Interface edits to a minibinder against a Nocardioides sulfotransferase

The binder covers a surface of loops and short stretches of helix on a sulfotransferase from Nocardioides, where tryptophans, a tyrosine and a proline lie among acidic and basic side chains. All structures and outcomes here are computed predictions, and none has been confirmed by experiment.

Target sequence, possibly one domain of the protein: MRCTACGSTGASSSSWCGTPAWRSRSTSTAARPTASRCTSSPGEAEPLGTDRGEAATDEVARLRARLRKHRRRENPELDYLFVVTYGRSGSTLVSGLLNAIPGYLIRGENRDALHHLFAFHATMVTESRRGLGPERKERVRQPTHPFFGIGDFPAQRSLAGIRRLVVDTVLRPEEGTRVAGFKEIRWYHPDLEEYVAWLREVFPGARFLVNTREHADVLRSKWWAEGDPDEQASNLSGIEERLLKLAVELGDAAYRVHYDEYVADPTVLRGMYDWLGEPWDEASVRATMAVRHSV

Starting binder, 75 residues: MKTKKERMIELVESMIENIKRLFRQVMRLLKFIQDNDMDSEEFKEAADAYLEFIDMTLSKIDYLKRKIRDILYED

This is the structural model for those sequences.
């Protein structure tokens, strides 16, 4: 008997449901995706033309196609997963394992594009609230003010628009996609924790797979080998320490895997599949790893 | 307990240190470009690595700038 229940044995720490500086009103817990209800019609559409059963059936088919397209655009039935790592950590291997799961579509790196979207949103929230002394609220409503209208930044509409933009242009889910996301190596910003909290607001229920690797192997790679060795070792240790602390704080929303462990013994990945809520198939995992790990 | 002025001074001092780090990083990139053949794939990978570490430092400098502005406008 396979366990289909989510293995929620992760850290017991509370979620990041607090009110980050970029959000005016929080409490939007990670809502599970729900089937959107945009149809108010009793399901009857008046047929045009021939009035035959064929015409009505064709009209229903067209309406259902439009509804499915609308649902994917407005409220996609997606779960979100981000692979969080650093350069030369072997994360392409775990990304390959994820993409072998039916319904998973984990894109590659995007040169930290989403942090630019975070910076846009955070700037607008901050500037919308800056100088909210007694008189400034009215001043920015004057069309002649240099910051005219900035106090009315629609933060929730911004989050929704960003989600739509990223889903449509970066994630680009396909027919049958259940879990969408990407792998990124650029988690070194000083505002990392705010950025991750923001990602969870943009993508409800987002989960984070943290991939680490033995530092000696990472530091010998060409990317890390450039520059001062002591500085690079310190940078890597600082990045990893921060990612691991973040994973603890995220509790059940994060899971850590370690490259050297799962390459040496793929069965250590069973916990990851339990956390994902996906079936464990050791033979399939080993076969995928043999193809992806080959020199 | 630290005053607003003291906190701003600490942020500016940190910004100065990161500008010094940025200068060293850019000088290393310049020397790398001067010493190597631009047309190889190895050149592209290494140059990109230098740019990634520069981006990390620029990110820190931008963050410190924003924190200074936040202090300017706090009560």
């Amino acid at each position: 008997m396979r366990c289909t229940a989510c293995g929620s044995t992760g850290a017991s720490s509370s979620s990041w449901c607090g009110t980050p500086a970029w959000r005016s009103r929080s409490t939007s817990t990670a809502a599970r995706p729900t089937a959107s209800r945009c149809t108010s019609s009793p399901g009857e559409a008046e047929p045009l033309g021939t009035d035959r059963g064929e015409a009505a059936t064709d009209e229903v088919a067209r309406l259902r196609a439009r509804l499915r397209k609308h649902r994917r655009r407005e409220n996609p039935e997606l779960d979100y997963l981000f692979v969080v790592t650093y350069g030369r950590s072997g994360s392409t291997l775990v990304s390959g394992l994820l993409n072998a799961i039916p319904g998973y579509l984990i894109r590659g790196e995007n040169r930290d594009a989403l942090h630019h979207l975070f910076a846009f949103h955070a700037t607008m929230v901050t500037e919308s609230r800056r100088g909210l002394g007694p008189e400034r609220k009215e001043r920015v409503r004057q069309p002649t003010h240099p910051f005219f209208g900035i106090g009315d930044f629609p933060a929730q509409r911004s989050l929704a628009g960003i989600r739509r933009l990223v889903v449509d242009t970066v994630l680009r889910p396909e027919e049958g996609t259940r879990v969408a996301g990407f792998k990124e190596i650029r988690w070194y910003h000083p505002d990392l924790e705010e950025y991750v909290a923001w990602l969870r607001e943009v993508f409800p229920g987002a989960r984070f797979l943290v991939n680490t690797r033995e530092h000696a192997d990472v530091l010998r790679s060409k990317w890390w080998a450039e520059g001062d060795p002591d500085e690079q070792a310190s940078n890597l240790s600082g990045i990893e320490e921060r990612l691991l602390k973040l994973a603890v704080e995220l509790g059940d929303a994060a899971y850590r895997v370690h490259y050297d462990e799962y390459v040496a013994d793929p069965t250590v990945l069973r916990g990851m599949y339990d956390w994902l809520g996906e079936p464990w198939d050791e033979a399939s995992v080993r076969a995928t790893m043999a193809v992806r790990h080959s020199v | 307990m630290k005053t607003k002025k003291e906190r701003m001074i600490e942020l500016v001092e940190s910004m100065i240190e990161n500008i010094k780090r940025l200068f060293r990083q850019v000088m290393r990139l310049l020397k790398f470009i001067q010493d190597n053949d631009m047309d190889s794939e190895e050149f592209k990978e290494a140059a990109d690595a230098y740019l990634e570490f520069i981006d990390m430092t620029l990110s820190k400098i931008d963050y410190l700038k924003r924190k200074i502005r936040d202090i300017l406008y706090e009560d």

Binder helix 2 makes most of the contacts, running from target W223 and E226, past R186 and the loop from Y188 to D191, to R130. Helix 1 reaches target E231. Each mutant is built on and compared with the baseline, the best design so far. Edited residues always belong to the binder.

R21M+A49G replaces R21 in helix 1, which forms a salt bridge with target E231, and A49 in helix 2, which rests on target W223. Its predicted effect is to improve binding, and both edits are kept. M21 and G49 only graze those partners, but binder R24 takes up the bridge to E231 and binder F53 gains contact with W223, while binder A46 loses its packing against target E226. Removing the methyl group may let the helix settle differently against the tryptophan, though neither edit is tested alone.

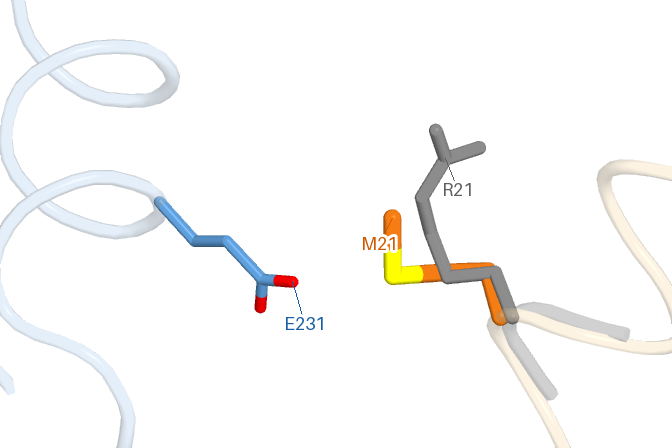
R21M beside target E231, with the old side chain gray, the new one orange and the target blue. In every panel, a dashed line is a polar contact in that particular model; the discussion ignores those that don't recur across predictions.

R69E+D70F alters two partners of target R130 near the end of helix 2: R69 lies against it with a backbone hydrogen bond, and D70 forms a salt bridge. Carrying these edits, the binder is predicted to bind far worse than the baseline. No reliable pose emerges. Phenylalanine cannot preserve the salt bridge, which may account for part of the loss.

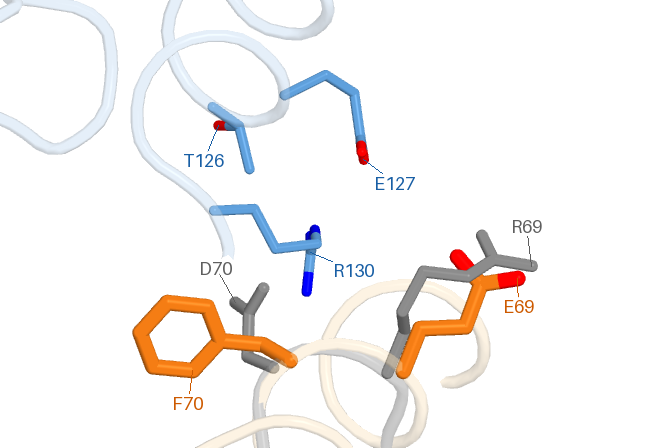
R69E+D70F laid onto the earlier design's pose, with target T126, E127 and R130.

Y50W+E52R changes Y50, hydrogen-bonded to target E226, and E52, which pairs with target R111 and R186. This mutant is expected to be a weaker binder than the baseline. Its placement is uncertain, but an arginine facing two arginines is plausibly repelled, and tryptophan lacks the tyrosine hydroxyl.

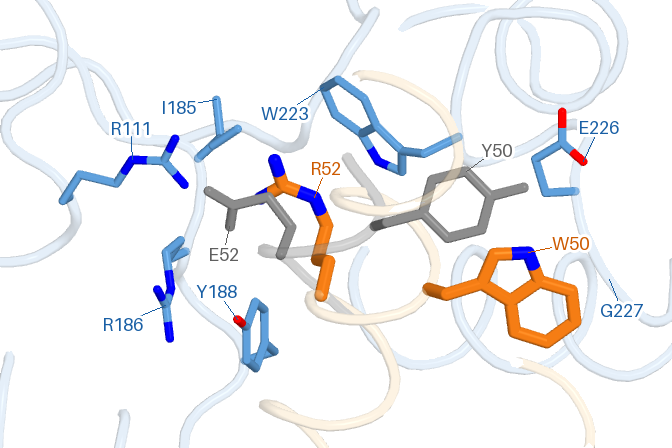
Y50W+E52R with target R111, R186, W223 and E226.

E42Y+R69D edits both ends of helix 2, where E42 brushes target K222 and R69 lies against target R130. The computed interface is worse than the baseline's. Without a dependable pose, the contacts cannot say which edit is responsible.

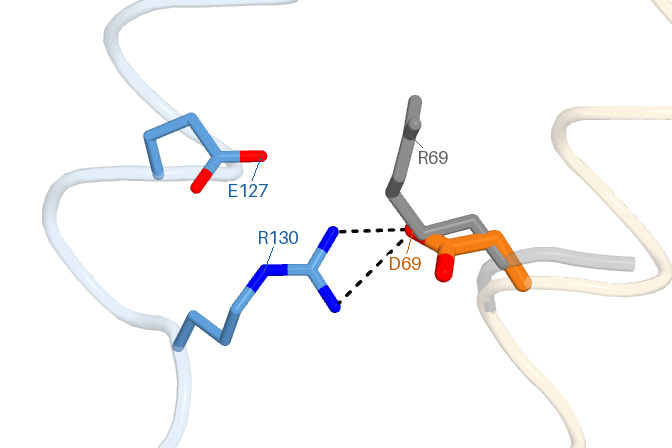
R69D with target E127 and R130.

F53Y+Y73R replaces F53, nestled against target W223, W224 and Q232, and Y73, which leans on target R130. The change seems to hurt predicted binding. The binder cannot be placed with confidence. A hydroxyl may be hard to accommodate beside the tryptophans, and R73 would bring positive charge toward R130.

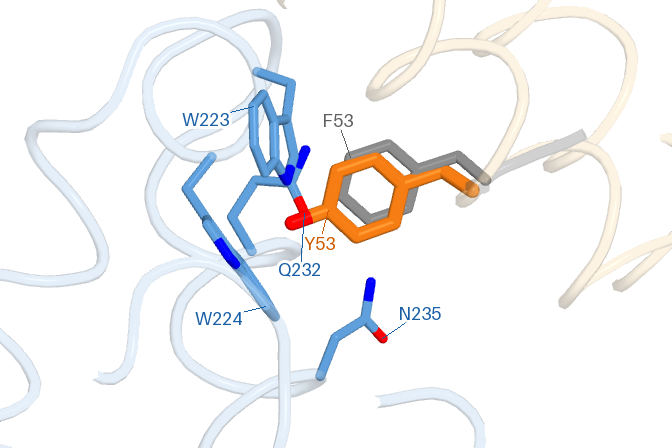
F53Y with target W223, W224, Q232 and N235.

E42D+D55N changes two helix 2 acids in glancing contact with target K222 and Y188, respectively. Its modelled effect is to strengthen binding, and the mutant becomes the baseline. D42 still only brushes K222, whereas N55 forms a hydrogen bond to Y188. Binder E52 gains packing against target Y188 and W223 but gives up its bridge to R111. The amide, able both to donate and to accept hydrogen bonds, may suit the tyrosine better, although the gain belongs to the pair.

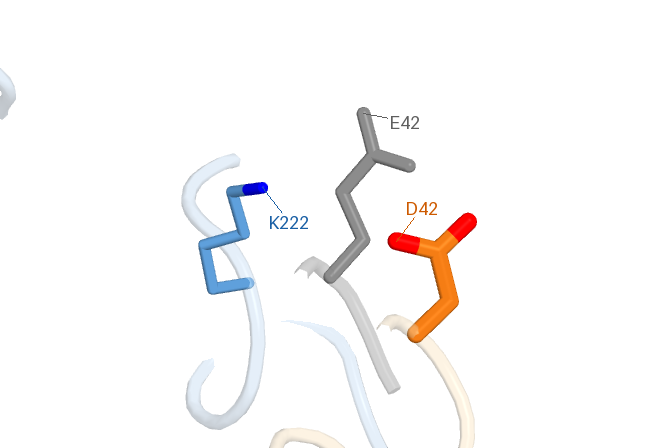
E42D with target K222.

S14R+R69E combines an edit at S14 in helix 1, which has no lasting target contact, with one at R69, which rests on target R130. With both, the binder is predicted to bind worse than the baseline. R14 finds no partner, E69 scarcely reaches R130, and the pose shifts. Binder E45 and F53 gain contacts with target W223 and N235, respectively, while binder D48 loses its bridge to target R111. An acid at 69 might seem suited to R130, but nearby target E127 may repel it.

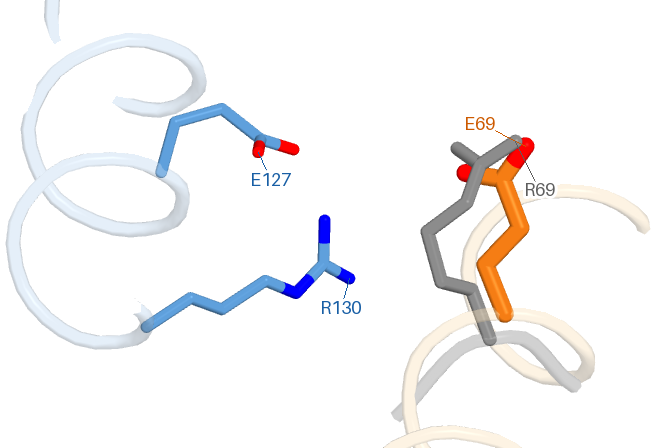
R69E with target E127 and R130.

E45V+E52A removes two acids from helix 2. E45 bridges to target R88 and touches K222, while E52 bridges to target R186, hydrogen-bonds to Y188 and touches W223. The mutant is expected to be a far weaker binder than the baseline. It has no trustworthy pose, and losing charge pairing and packing at two positions at once is a plausible cause.

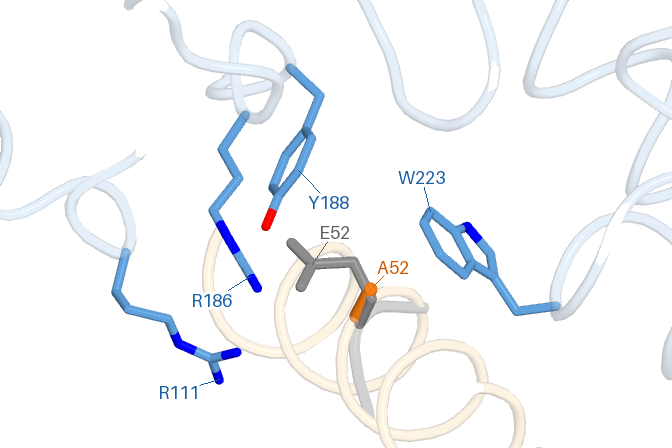
E52A with target R111, R186, Y188 and W223.

F32Y+K60H changes F32 in helix 1, which grazes target E226, and K60 in helix 2, which lies on target P190. The modelled interface is far poorer than the baseline's. Both new residues keep those contacts, but the pose shifts, binder E45 meets target W223 and binder M21 loses its packing against target E231. These small differences do not explain so large a loss.

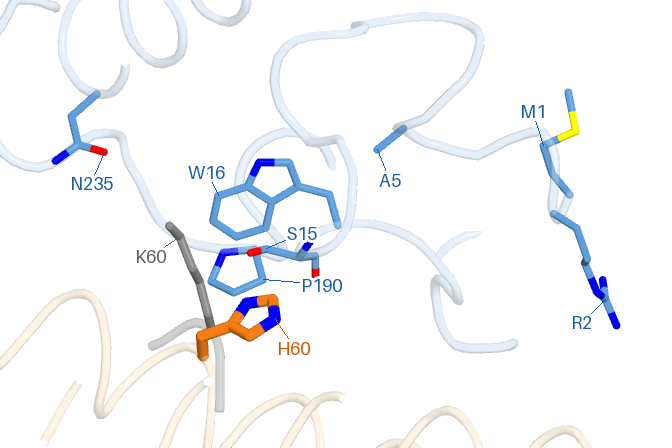
K60H with target P190 and surrounding residues, including W16 and N235.

E17Q neutralizes a helix 1 residue with no persistent target contact. The change seems to do essentially nothing to predicted binding and is not kept. Q17 likewise has no steady partner, so this charge probably matters little.

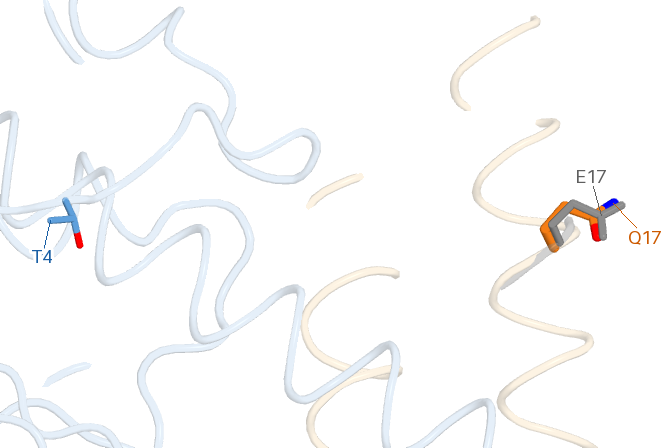
E17Q with target T4.

D48E+S59W lengthens D48, the salt-bridge partner of target R111, and replaces S59, which hydrogen-bonds to target H189. Its predicted effect is to reduce binding sharply. E48 keeps the bridge, while W59 trades the hydrogen bond for packing against target H115, H116 and H189. Binder M21 and Y63 lose their packing against target E231 and D191, respectively. The bulky ring may disturb the fit elsewhere even as it adds contacts.

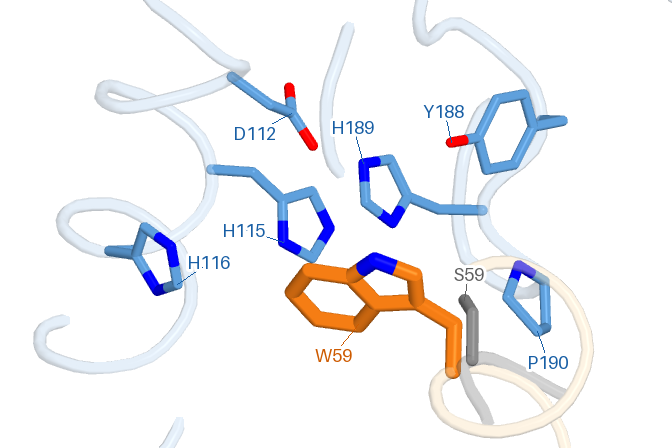
S59W with target H115, H116, H189 and their neighbors.

E52M+Y73E replaces E52, which engages target R186, Y188 and W223, and Y73, which rests on target R130. So edited, the binder is predicted to bind much like the baseline, which stays in place. M52 retains only W223, and E73 still lies against R130. Binder R69 gains a salt bridge to target E127, while binder N55 loses its hydrogen bond and Y63 its contact with target D191. The bridge from position 52 thus appears dispensable here, perhaps because the new one compensates.

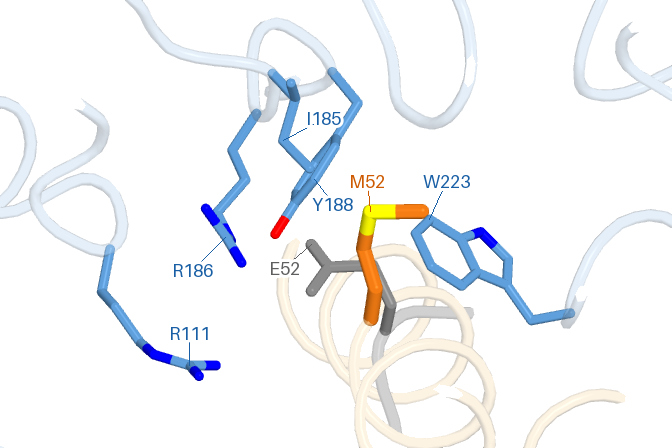
E52M with target R111, I185, R186, Y188 and W223.

F32Y+Y63K again edits F32, at the fringe of target E226, along with Y63, which covers target P190 and D191. The mutant is expected to be a much weaker binder than the baseline. No pose is well defined. Lysine may be a poor substitute for a ring against proline, but F32Y now appears in two large losses and could itself be responsible.

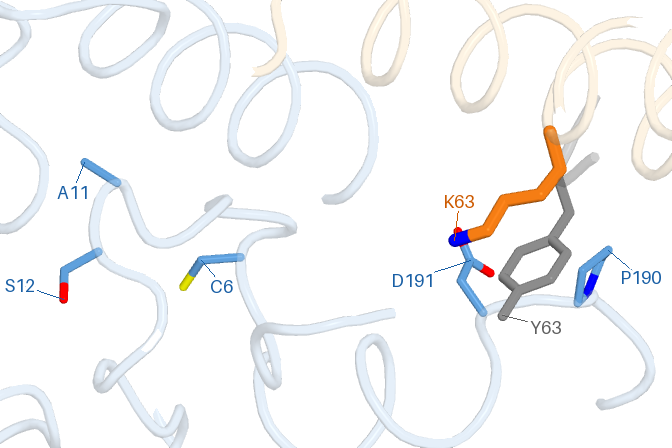
Y63K with target P190, D191 and nearby residues.

A46M enlarges a helix 2 alanine that only just reaches target E226. The computed interface is better than the baseline's, and the edit is carried forward. M46 packs against target K222, W223 and E226. Binder E45 also gains contact with W223, while binder E52 loses its packing against target Y188 and W223. This single edit earns the credit, probably because its long, flexible side chain fills space that alanine leaves empty.

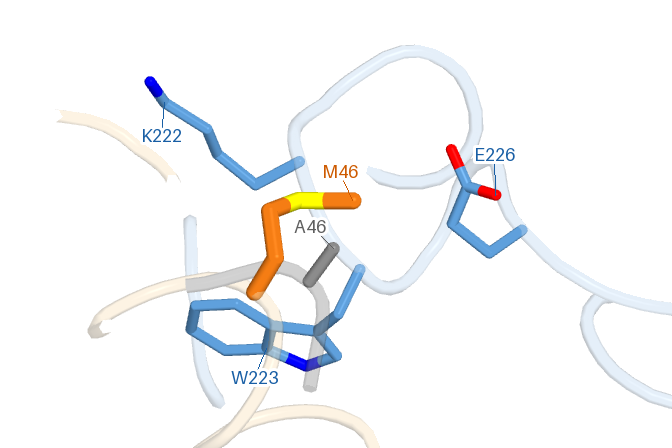
A46M with target K222, W223 and E226.

M21Y+F53S changes M21, which lies against target E231, and F53, which sits on target W223, W224 and Q232. The change seems to hurt predicted binding severely. Y21 merely skims target E231 and N235, S53 has no stable contact, and binder R69 comes close to the like charge of target R130. Losing the aromatic packing is the likeliest cause, though the edits are not separated.

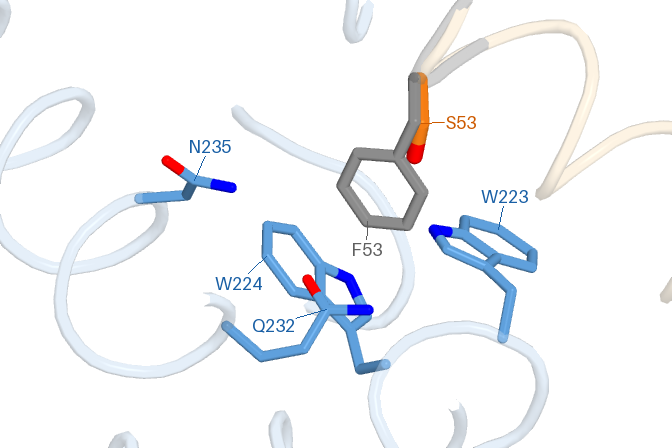
F53S with target W223, W224, Q232 and N235.

R24K+E52D shortens two side chains while preserving their charges. R24 by now only grazes target E231, and E52 bridges to target R186 and hydrogen-bonds to Y188. The predicted effect is to improve binding, and both edits join the baseline. K24 forms a salt bridge with E231, D52 holds R186 without the bond to Y188, and binder F53 adds contact with target N235. The shorter side chains may match the spacing of these charge pairs better.

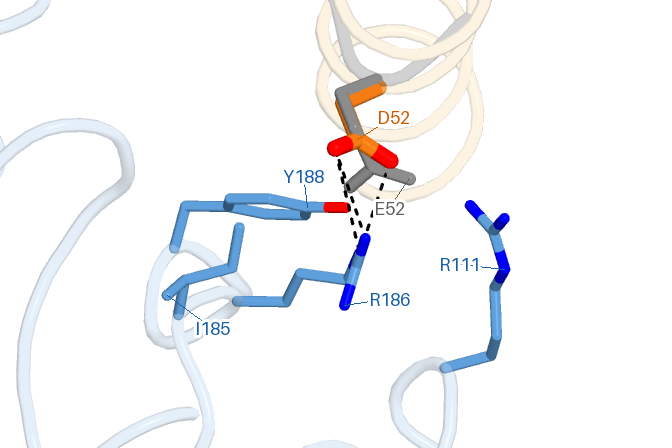
E52D with target R111, I185, R186 and Y188.

E41K+F43W alters E41 in the binder's loop and F43 early in helix 2, neither in steady contact with the target. Carrying both, the binder is predicted to bind about as well as the baseline, and neither is kept. The new residues also stay off the target, which probably explains the result, although binder F53 loses its contact with target N235.

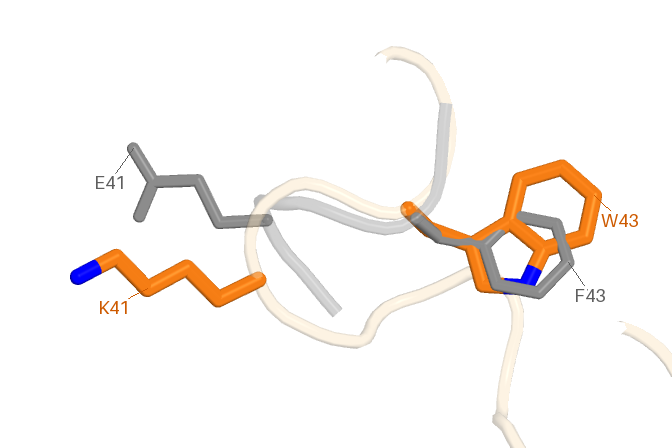
E41K+F43W, with no target residue close enough to be drawn.

The best design overall carries R21M+R24K+E42D+A46M+A49G+E52D+D55N. Its interface is modelled with confidence, and it is predicted to bind far better than the starting binder.

Final sequence: MKTKKERMIELVESMIENIKMLFKQVMRLLKFIQDNDMDSEDFKEMADGYLDFINMTLSKIDYLKRKIRDILYED

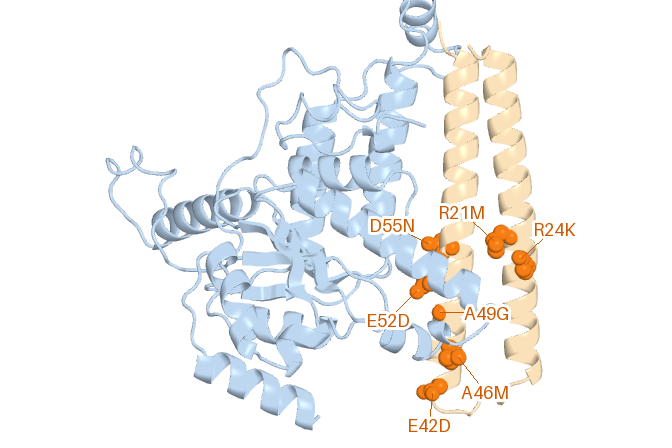
The final complex, with the target pale blue, the binder pale orange and side chains that differ from the start as orange spheres.

The predictions favor a binder whose helix 2 brings hydrophobic side chains to target W223 and W224: methionine at 46 and phenylalanine at 53, with a small residue at 49. Around them they favor complementary charges, with binder D42 and E45 at target K222, E45 also at R88, D48 at R111 and D52 at R186, and binder K24 and R28 at target E231. Position 52 has some latitude, since methionine is tolerated alongside Y73E.

Farther along, the favored design offers small hydrogen-bonding residues, N55 and S59, to target Y188 and H189. Binder K60 and Y63 cover target P190, binder R66 pairs with target D191, and binder R69, D70 and Y73 surround target R130.

The predictions disfavor mutants with an acid at 69, arginine at 52, tyrosine or serine at 53, tryptophan at 59, or both acids removed from 45 and 52, as well as F32Y combined with K60H or Y63K. Each of these losses comes from paired edits, so the case against any one residue remains an inference.